# Side-chain requirements of a minibinder against an mRNA interferase

A protein surface that mixes nonpolar and charged groups poses an awkward chemical problem. Covering the nonpolar groups also strips water from their charged neighbours, and a binder must either avoid that cost or repay it with new interactions. The site considered here, formed mostly by strands and loops of an mRNA interferase from Hyphomicrobiales, is such a surface.

Target sequence: MTRPIGGRPLAAKPGDYCPEAGDVIWIDLDPTLGHEQSGRRPAIVVSPRSYNAVAGLCVICPITSRVRGYPFEAVLPEGASVRGVVLADQPRSISWEKRPIMPAGRAPDALLTEVRERLAALLGIE

Starting minibinder, 66 residues: QKGPKIKLSKKFRKDLRKFALRWRKEYADEQPGLTEKQFDTAVQQNLERAEVDEGFRKSMKRKMKQ

The predicted pose of the binder on its target:
């Protein structure tokens, strides 16, 4: 992993929003289509800001209101900014610079930790 | 990087909530039963971030004008 000299992450534009781990965002996962589509989904950012700023990418896990009781679901608490479960087995790398995104608050620290633990289990990391 | 905390104008607060409502409408099918408290939580957290994060504040201002 590389970091810029001087300690400040490079961003695509100075002063623009850069996703941080724990951010909840609303994102359009069908980037070639107009805003008339009803396919936008909430997601939690799991990759650290230092990576996101340098790469112009971030890793997200989608959030769904459809609860199945699947072991990789991380349940959002009652007071969260969105409802449902995080699908911790469906990480996706996206360009936050090129996709329309809307910040929608932050996940509690405990939820981010749980999502990352489920990702580690998915990847066989102990 | 966080800067000093600033006081957001009433207009900025109103505009941010209106913008968030437009996105909420677009997500209606994906988030059935999203409560008013959950929505208010998202708005409040964005407002709190805008008070201390100039980059976030400027980005939101730009998005709200579109």
């Amino acid at each position: 992993m590389t970091r810029p000299i001087g300690g400040r992450p490079l961003a695509a534009k100075p002063g623009d929003y850069c996703p941080e781990a724990g951010d909840v965002i609303w994102i359009d996962l069908d980037p070639t289509l107009g805003h008339e589509q009803s396919g936008r989904r909430p997601a939690i950012v799991v990759s650290p800001r230092s990576y996101n700023a340098v790469a112009g990418l971030c890793v997200i896990c989608p959030i769904t209101s459809r609860v199945r009781g699947y072991p990789f679901e991380a349940v959002l608490p009652e007071g969260a900014s969105v409802r449902g479960v995080v699908l911790a087995d469906q990480p996706r790398s996206i360009s936050w610079e090129k996709r329309p995104i809307m910040p929608a608050g932050r996940a509690p620290d405990a939820l981010l930790t749980e999502v990352r633990e489920r990702l580690a289990a998915l990847l066989g990391i102990e | 990087q966080k800067g000093p905390k600033i006081k957001l104008s009433k207009k900025f607060r109103k505009d941010l909530r209106k913008f968030a409502l437009r996105w909420r409408k677009e997500y209606a099918d994906e988030q059935p039963g999203l409560t008013e408290k959950q929505f208010d939580t998202a708005v409040q957290q964005n407002l709190e971030r805008a008070e201390v994060d100039e980059g976030f504040r400027k980005s939101m201002k730009r998005k709200m004008k579109q």

All structures and effects on binding described here are computational predictions, not measurements. Each round alters the baseline, meaning the best design so far, and is judged against it. Changes always refer to binder residues.

## 1. Q38M

Q38M is predicted to weaken affinity for the target. It replaces a polar amide in helix 2 with a nonpolar thioether, but neither design has a reliable binding position, so contacts cannot explain the loss. The starting design remains the baseline.

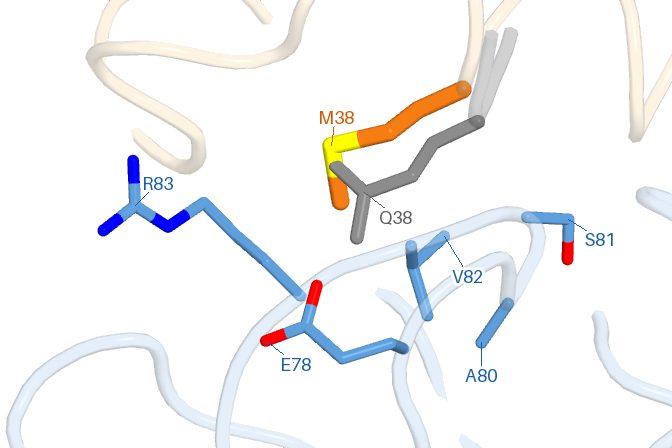
Q38M with target E78 and A80 to R83; close-ups show the old side chain in gray, the new one in orange and target residues in blue. Throughout, dashed lines are the polar contacts of just the one model drawn; the discussion ignores those that don't recur across predictions.

## 2. D53L

Following D53L, the modelled complex is less stable. A binder loop exchanges a negative charge for a branched hydrocarbon, and the docking stays too uncertain to interpret. The change is dropped.

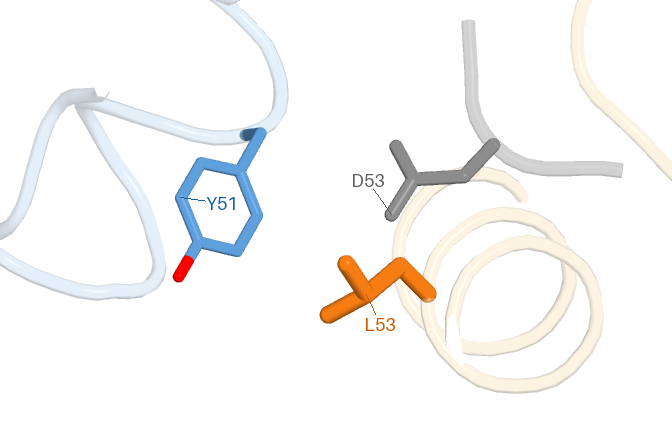
D53L with target Y51, the old binder overlaid on the new pose.

## 3. E30D

E30D is likely to be neutral for binding relative to the baseline. It keeps the charge in helix 1 while shortening the side chain by a methylene group. Neither version docks convincingly, and the binder keeps E30.

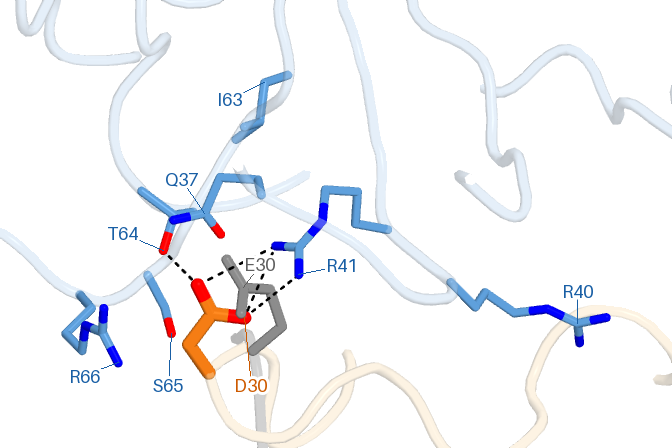
E30D with target Q37, R40, R41 and I63 to R66.

## 4. D53M

D53M lowers the predicted affinity. Flexible methionine fares like leucine, which suggests that this loop position prefers a charged or polar group, although no dependable contacts support that reading. The baseline stands.

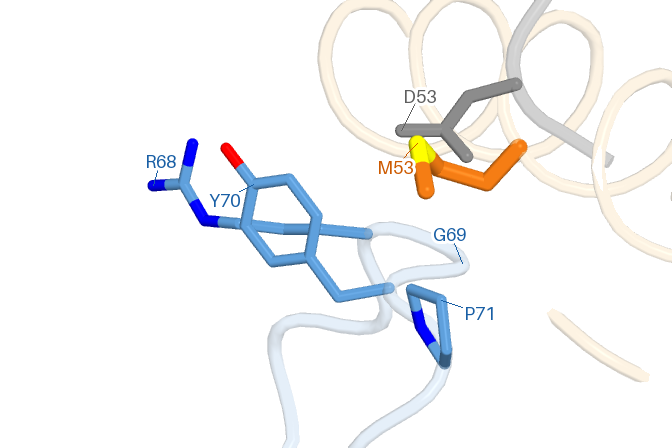
D53M with target R68 to P71, the old binder overlaid on the new pose.

## 5. F56M

With F56M, the complex is computed to be less stable. Helix 3 gives up a rigid aromatic ring for a flexible chain, but the interface is unresolved in both designs. The binder retains F56.

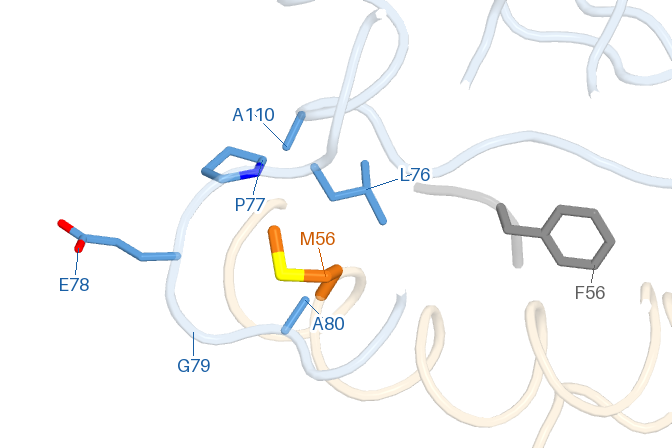
F56M with target L76 to A80 and A110, the old binder overlaid on the new pose.

## 6. E30K and F56M

E30K and F56M together are expected to be detrimental to binding. The placement is again uncertain, and since F56M is unfavorable alone, the charge reversal in helix 1 cannot be judged separately. Neither is kept.

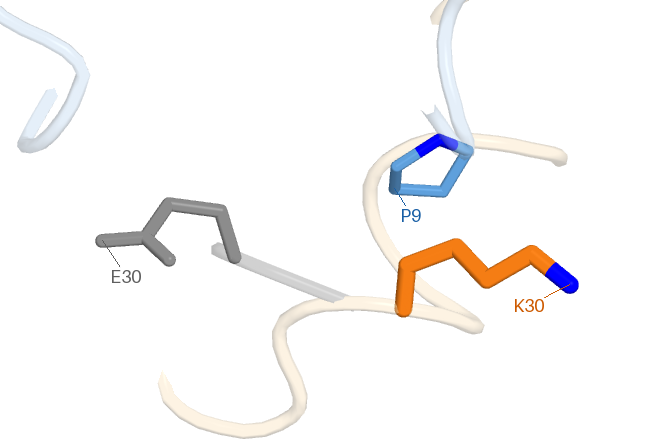
E30K with target P9, the old binder overlaid on the new pose.

## 7. E26Q and F56L

Pairing E26Q with F56L weakens predicted affinity. Helix 1 loses a charge and helix 3 its aromatic ring, with no settled interface to show which matters. The starting design continues as the baseline.

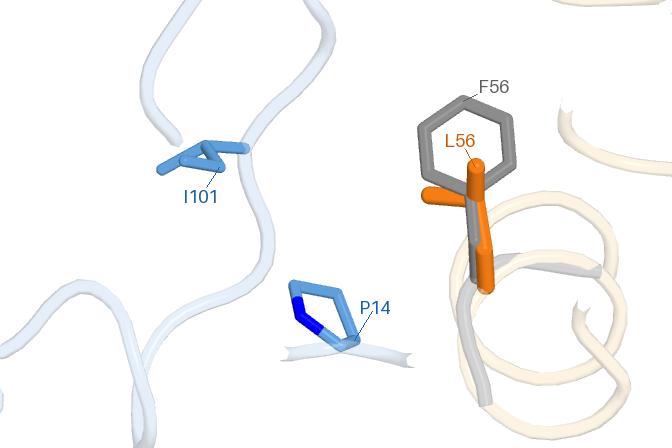
F56L with target P14 and I101, the old binder overlaid on the new pose.

## 8. W23Y and L34M

Following W23Y and L34M, the modelled complex is far more stable. The previously ill-placed binder now adopts a defined position: Y23 in helix 1 rests against target W26 and M102, while M34 in the following loop meets target W26 and V82. The phenol ring and flexible thioether plausibly help to bury the target's tryptophan, though this round cannot divide the credit. Both changes enter the baseline.

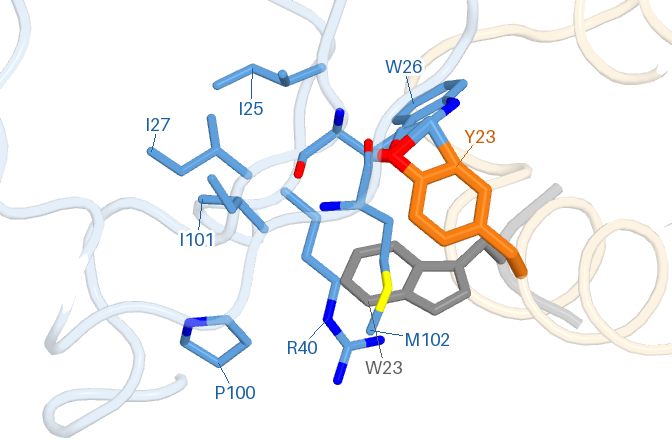
W23Y with target I25 to I27, R40 and P100 to M102.

## 9. Y23V and T41Y

Y23V with T41Y is likely to be highly detrimental to binding. In the baseline, binder Y23 contacts target W26 and M102, and binder T41 lies against target S81; the variant loses its defined placement. Valine may be too short to replace the ring, or tyrosine too bulky for its position in helix 2. Both are discarded.

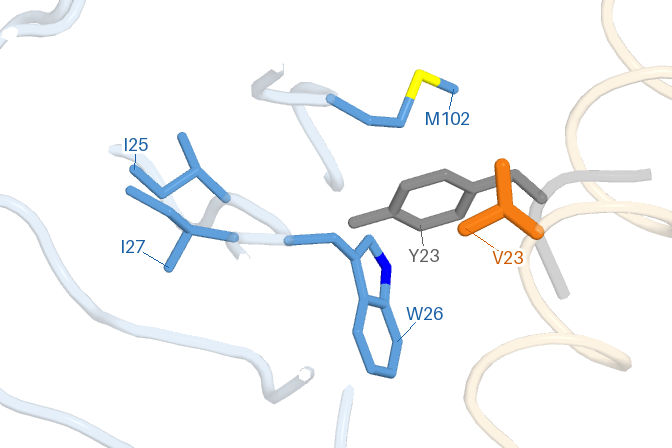
Y23V with target I25, W26, I27 and M102.

## 10. Y23W

Y23W sharply reduces predicted affinity. Tryptophan still reaches target W26 and M102 and adds target I101, but binder M34 loses contact with target W26. The larger ring may therefore disturb the fit around it. This reversal isolates position 23 and shows that tyrosine matters when binder M34 is present, so it stays.

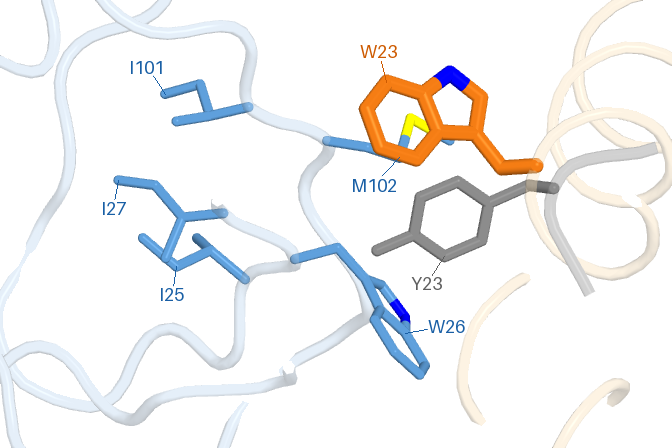
Y23W with target I25 to I27, I101 and M102.

## 11. M34V and Q38M

After M34V and Q38M, the computed complex is much less stable. Binder M34 ordinarily lies against target W26 and V82, while binder Q38 only grazes target A80 to R83; the variant cannot be placed reliably. Valine may lack methionine's reach, but Q38M is also unfavorable in round 1, so either could be responsible. Neither is adopted.

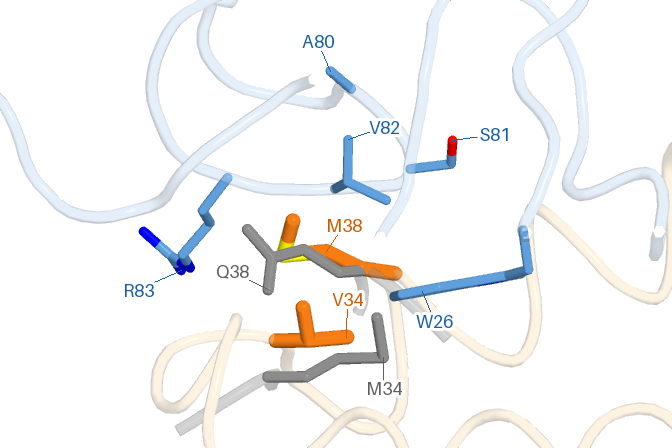
Q38M and M34V with target W26 and A80 to R83.

## 12. S59V

S59V is expected to harm binding greatly. Serine in helix 3 contacts target D16 and Y17 and hydrogen-bonds to the latter's backbone. Valine keeps only the packing against target Y17, and elsewhere binder M34 and A42 part from target W26 and A104, respectively. Replacing the small hydroxyl side chain with a branched one seems to unsettle the wider interface. Serine is retained.

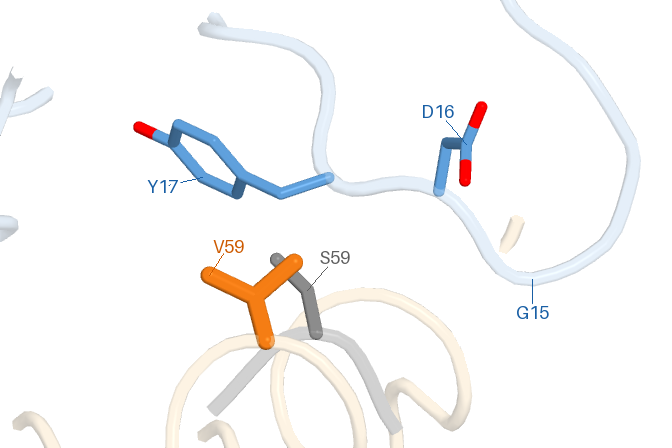
S59V with target G15, D16 and Y17.

## 13. Q38K

Q38K greatly weakens predicted affinity. Although glutamine merely brushes target A80 to R83, lysine leaves the binder without a defined position. Repulsion from target R83 is conceivable but would not explain the loss with methionine, so a preference for a neutral polar group fits better. The sparse contacts do not account for the size of the effect. The binder keeps Q38.

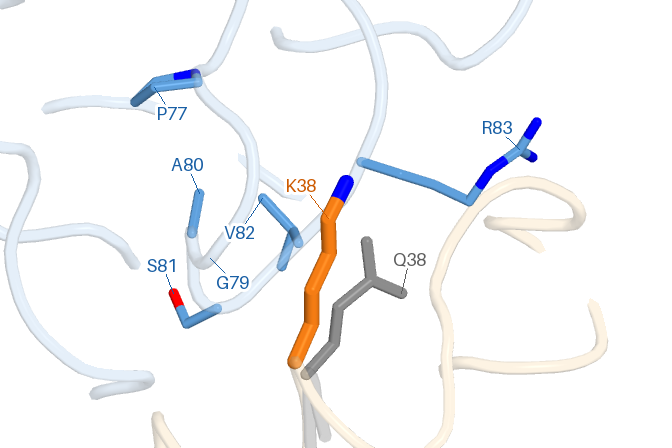
Q38K with target P77 and G79 to R83, the variant overlaid on the earlier pose.

## 14. Q31F and Q45D

Following Q31F and Q45D, the modelled complex is far less stable. Binder Q31 sits against target W26, P42 and R83 and hydrogen-bonds to the R83 backbone. Binder Q45 touches target G105 and bonds to the backbone of target R106. Phenylalanine has no polar group, and aspartate is shorter and cannot donate a hydrogen bond, so either might explain why the variant no longer docks reliably. Both are rejected.

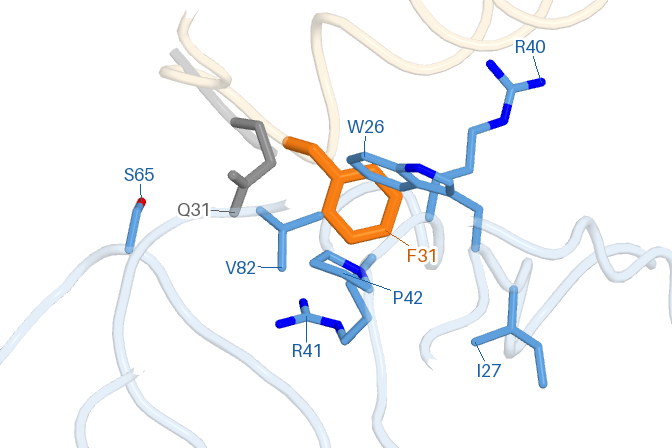
Q31F with target W26, R40 to P42 and V82, the variant overlaid on the earlier pose.

## 15. K2Y

K2Y is likely to benefit binding. Lysine near the binder's N terminus has no lasting partner, whereas tyrosine hydrogen-bonds to target E20. Binder D53 exchanges an unfavorable approach to that same glutamate for a salt bridge with target R49. Binder R49 also bonds to the backbone of target C18, and binder G55 forms a main-chain hydrogen bond with target Y17. The gain may thus reflect better seating of the whole region. K2Y joins the baseline.

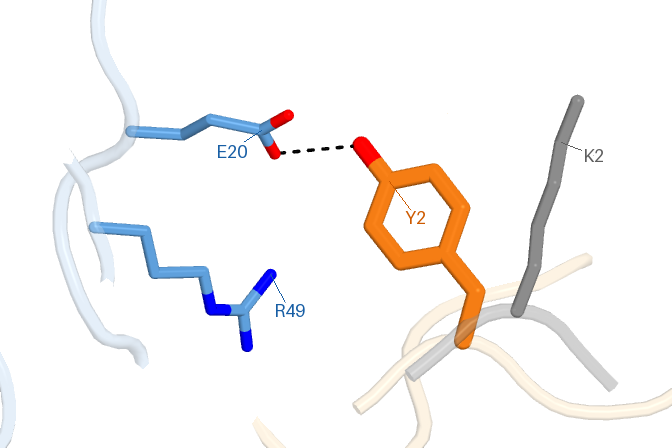
K2Y with target E20 and R49.

## 16. Y27M and G55A

Y27M with G55A causes a large fall in predicted affinity. Methionine preserves tyrosine's contacts with target W26 and R40 and adds R41. Alanine touches target G15 but loses glycine's main-chain bond to target Y17.

Binder E26 gains a salt bridge with target R40, yet the bonds that binder R49 and D53 acquire in round 15 disappear. The added methyl group may displace helix 3, or the missing ring may weaken packing. The baseline is unchanged.

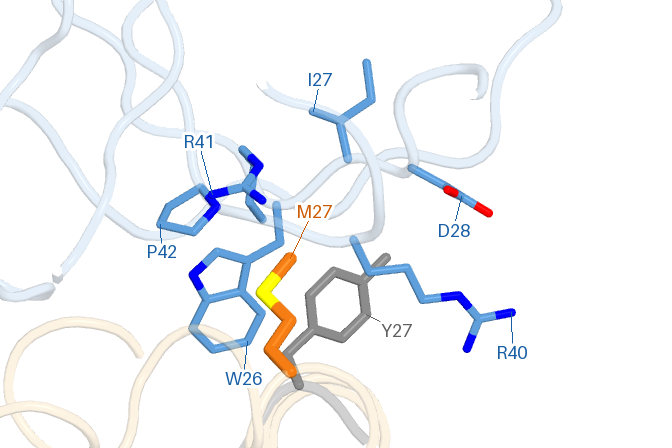
Y27M with target W26 to D28, R40, R41 and P42.

## 17. E30N

With E30N, the computed complex is much less stable. Glutamate lies along target R40 and R41 and forms a salt bridge with the latter, while neutral asparagine only skims them and target E36. The adjacent binder loop also loses contacts with target V82 and R83. The negative charge probably anchors this end of helix 1, consistent with the neutral outcome of E30D, albeit in a poorly docked design. Glutamate stays.

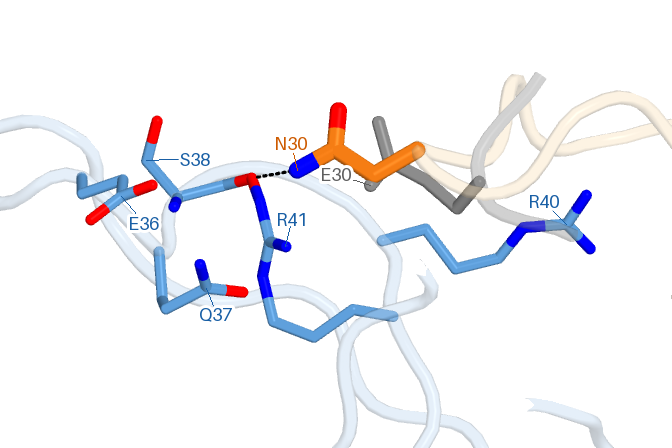
E30N with target E36 to S38, R40 and R41.

## 18. F19L and A20S

F19L and A20S together are expected to benefit binding greatly. Leucine contacts target M102 as phenylalanine does, and serine, like alanine, hardly reaches it, so local contacts explain little. Elsewhere, binder Y2 and K63 settle against target R49 and M102, respectively, and binder S59 bonds to the target Y17 backbone, although binder R49 loses a salt bridge with target E20. A subtle repacking of the helices is plausible, but neither change is isolated. Both are carried forward.

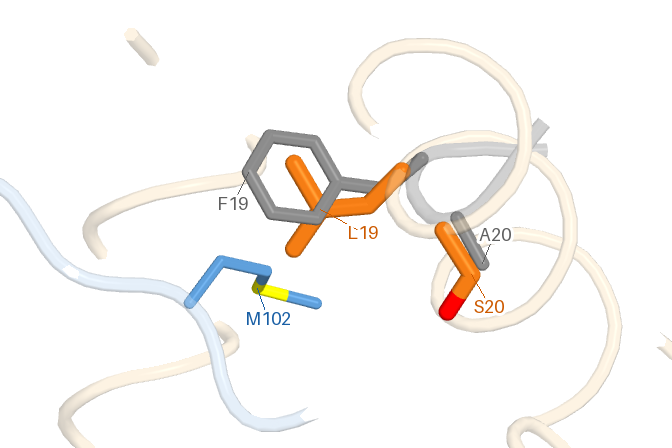
F19L and A20S with target M102.

## 19. Q31Y and T41G

Q31Y with T41G weakens predicted affinity. Tyrosine keeps glutamine's contacts, including the bond to the target R83 backbone, and adds target S65, while glycine gives up threonine's contact with target S81. Binder E30 trades its salt bridge with target R41 for a bond to the target R40 backbone. That trade, or glycine's tendency to destabilize a helix, could underlie the loss. Neither change is kept.

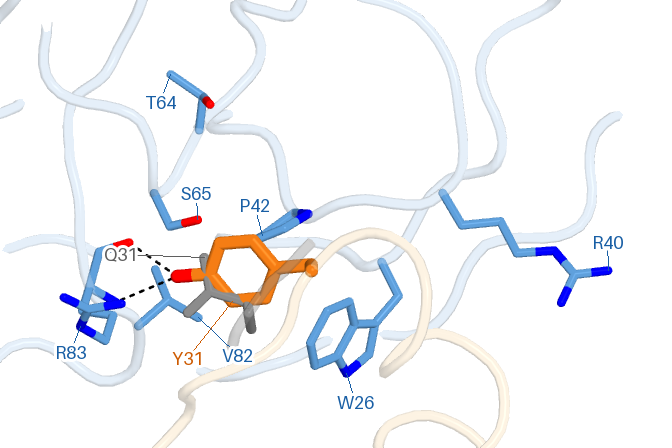
Q31Y with target W26, R40, P42, S65 and R83.

## The preferred design and its interface

The best design is that of round 18. It carries K2Y, F19L, A20S, W23Y and L34M, has a confidently modelled interface, and is predicted to bind far better than the start.

Final sequence: QYGPKIKLSKKFRKDLRKLSLRYRKEYADEQPGMTEKQFDTAVQQNLERAEVDEGFRKSMKRKMKQ

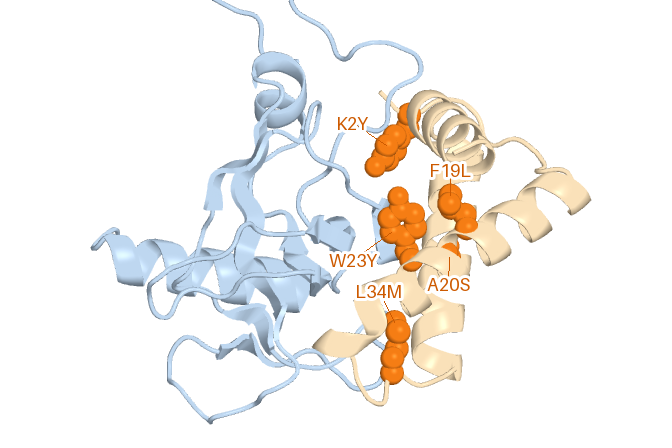
The whole final complex, with the target in pale blue, the binder in pale orange and side chains that differ from the start as orange spheres.

The predictions favor a binder that covers target W26 and M102 with closely fitted aromatic and nonpolar side chains. Tyrosine at binder position 23 has the clearest support, with binder L19, Y27, M34 and M60 completing the cover and F56 lying against target Y17 and P103. The benefit of binder L19 is seen only together with S20.

Around this patch, the predictions favor specific polar partners: an acid at binder position 30 for target R41, aspartate at 53 for target R49, and tyrosine at 2 for target E20. Hydrogen bonds to the target backbone appear to suit small residues at binder positions 55 and 59 and glutamines at 31 and 45, although of these only S59 is tested alone.

The changes to avoid, by the same predictions, are enlarging binder Y23 to tryptophan, neutralizing E30, making D53 nonpolar, replacing S59 with valine, and exchanging Q38 for methionine or lysine, however lightly that glutamine seems to touch the target.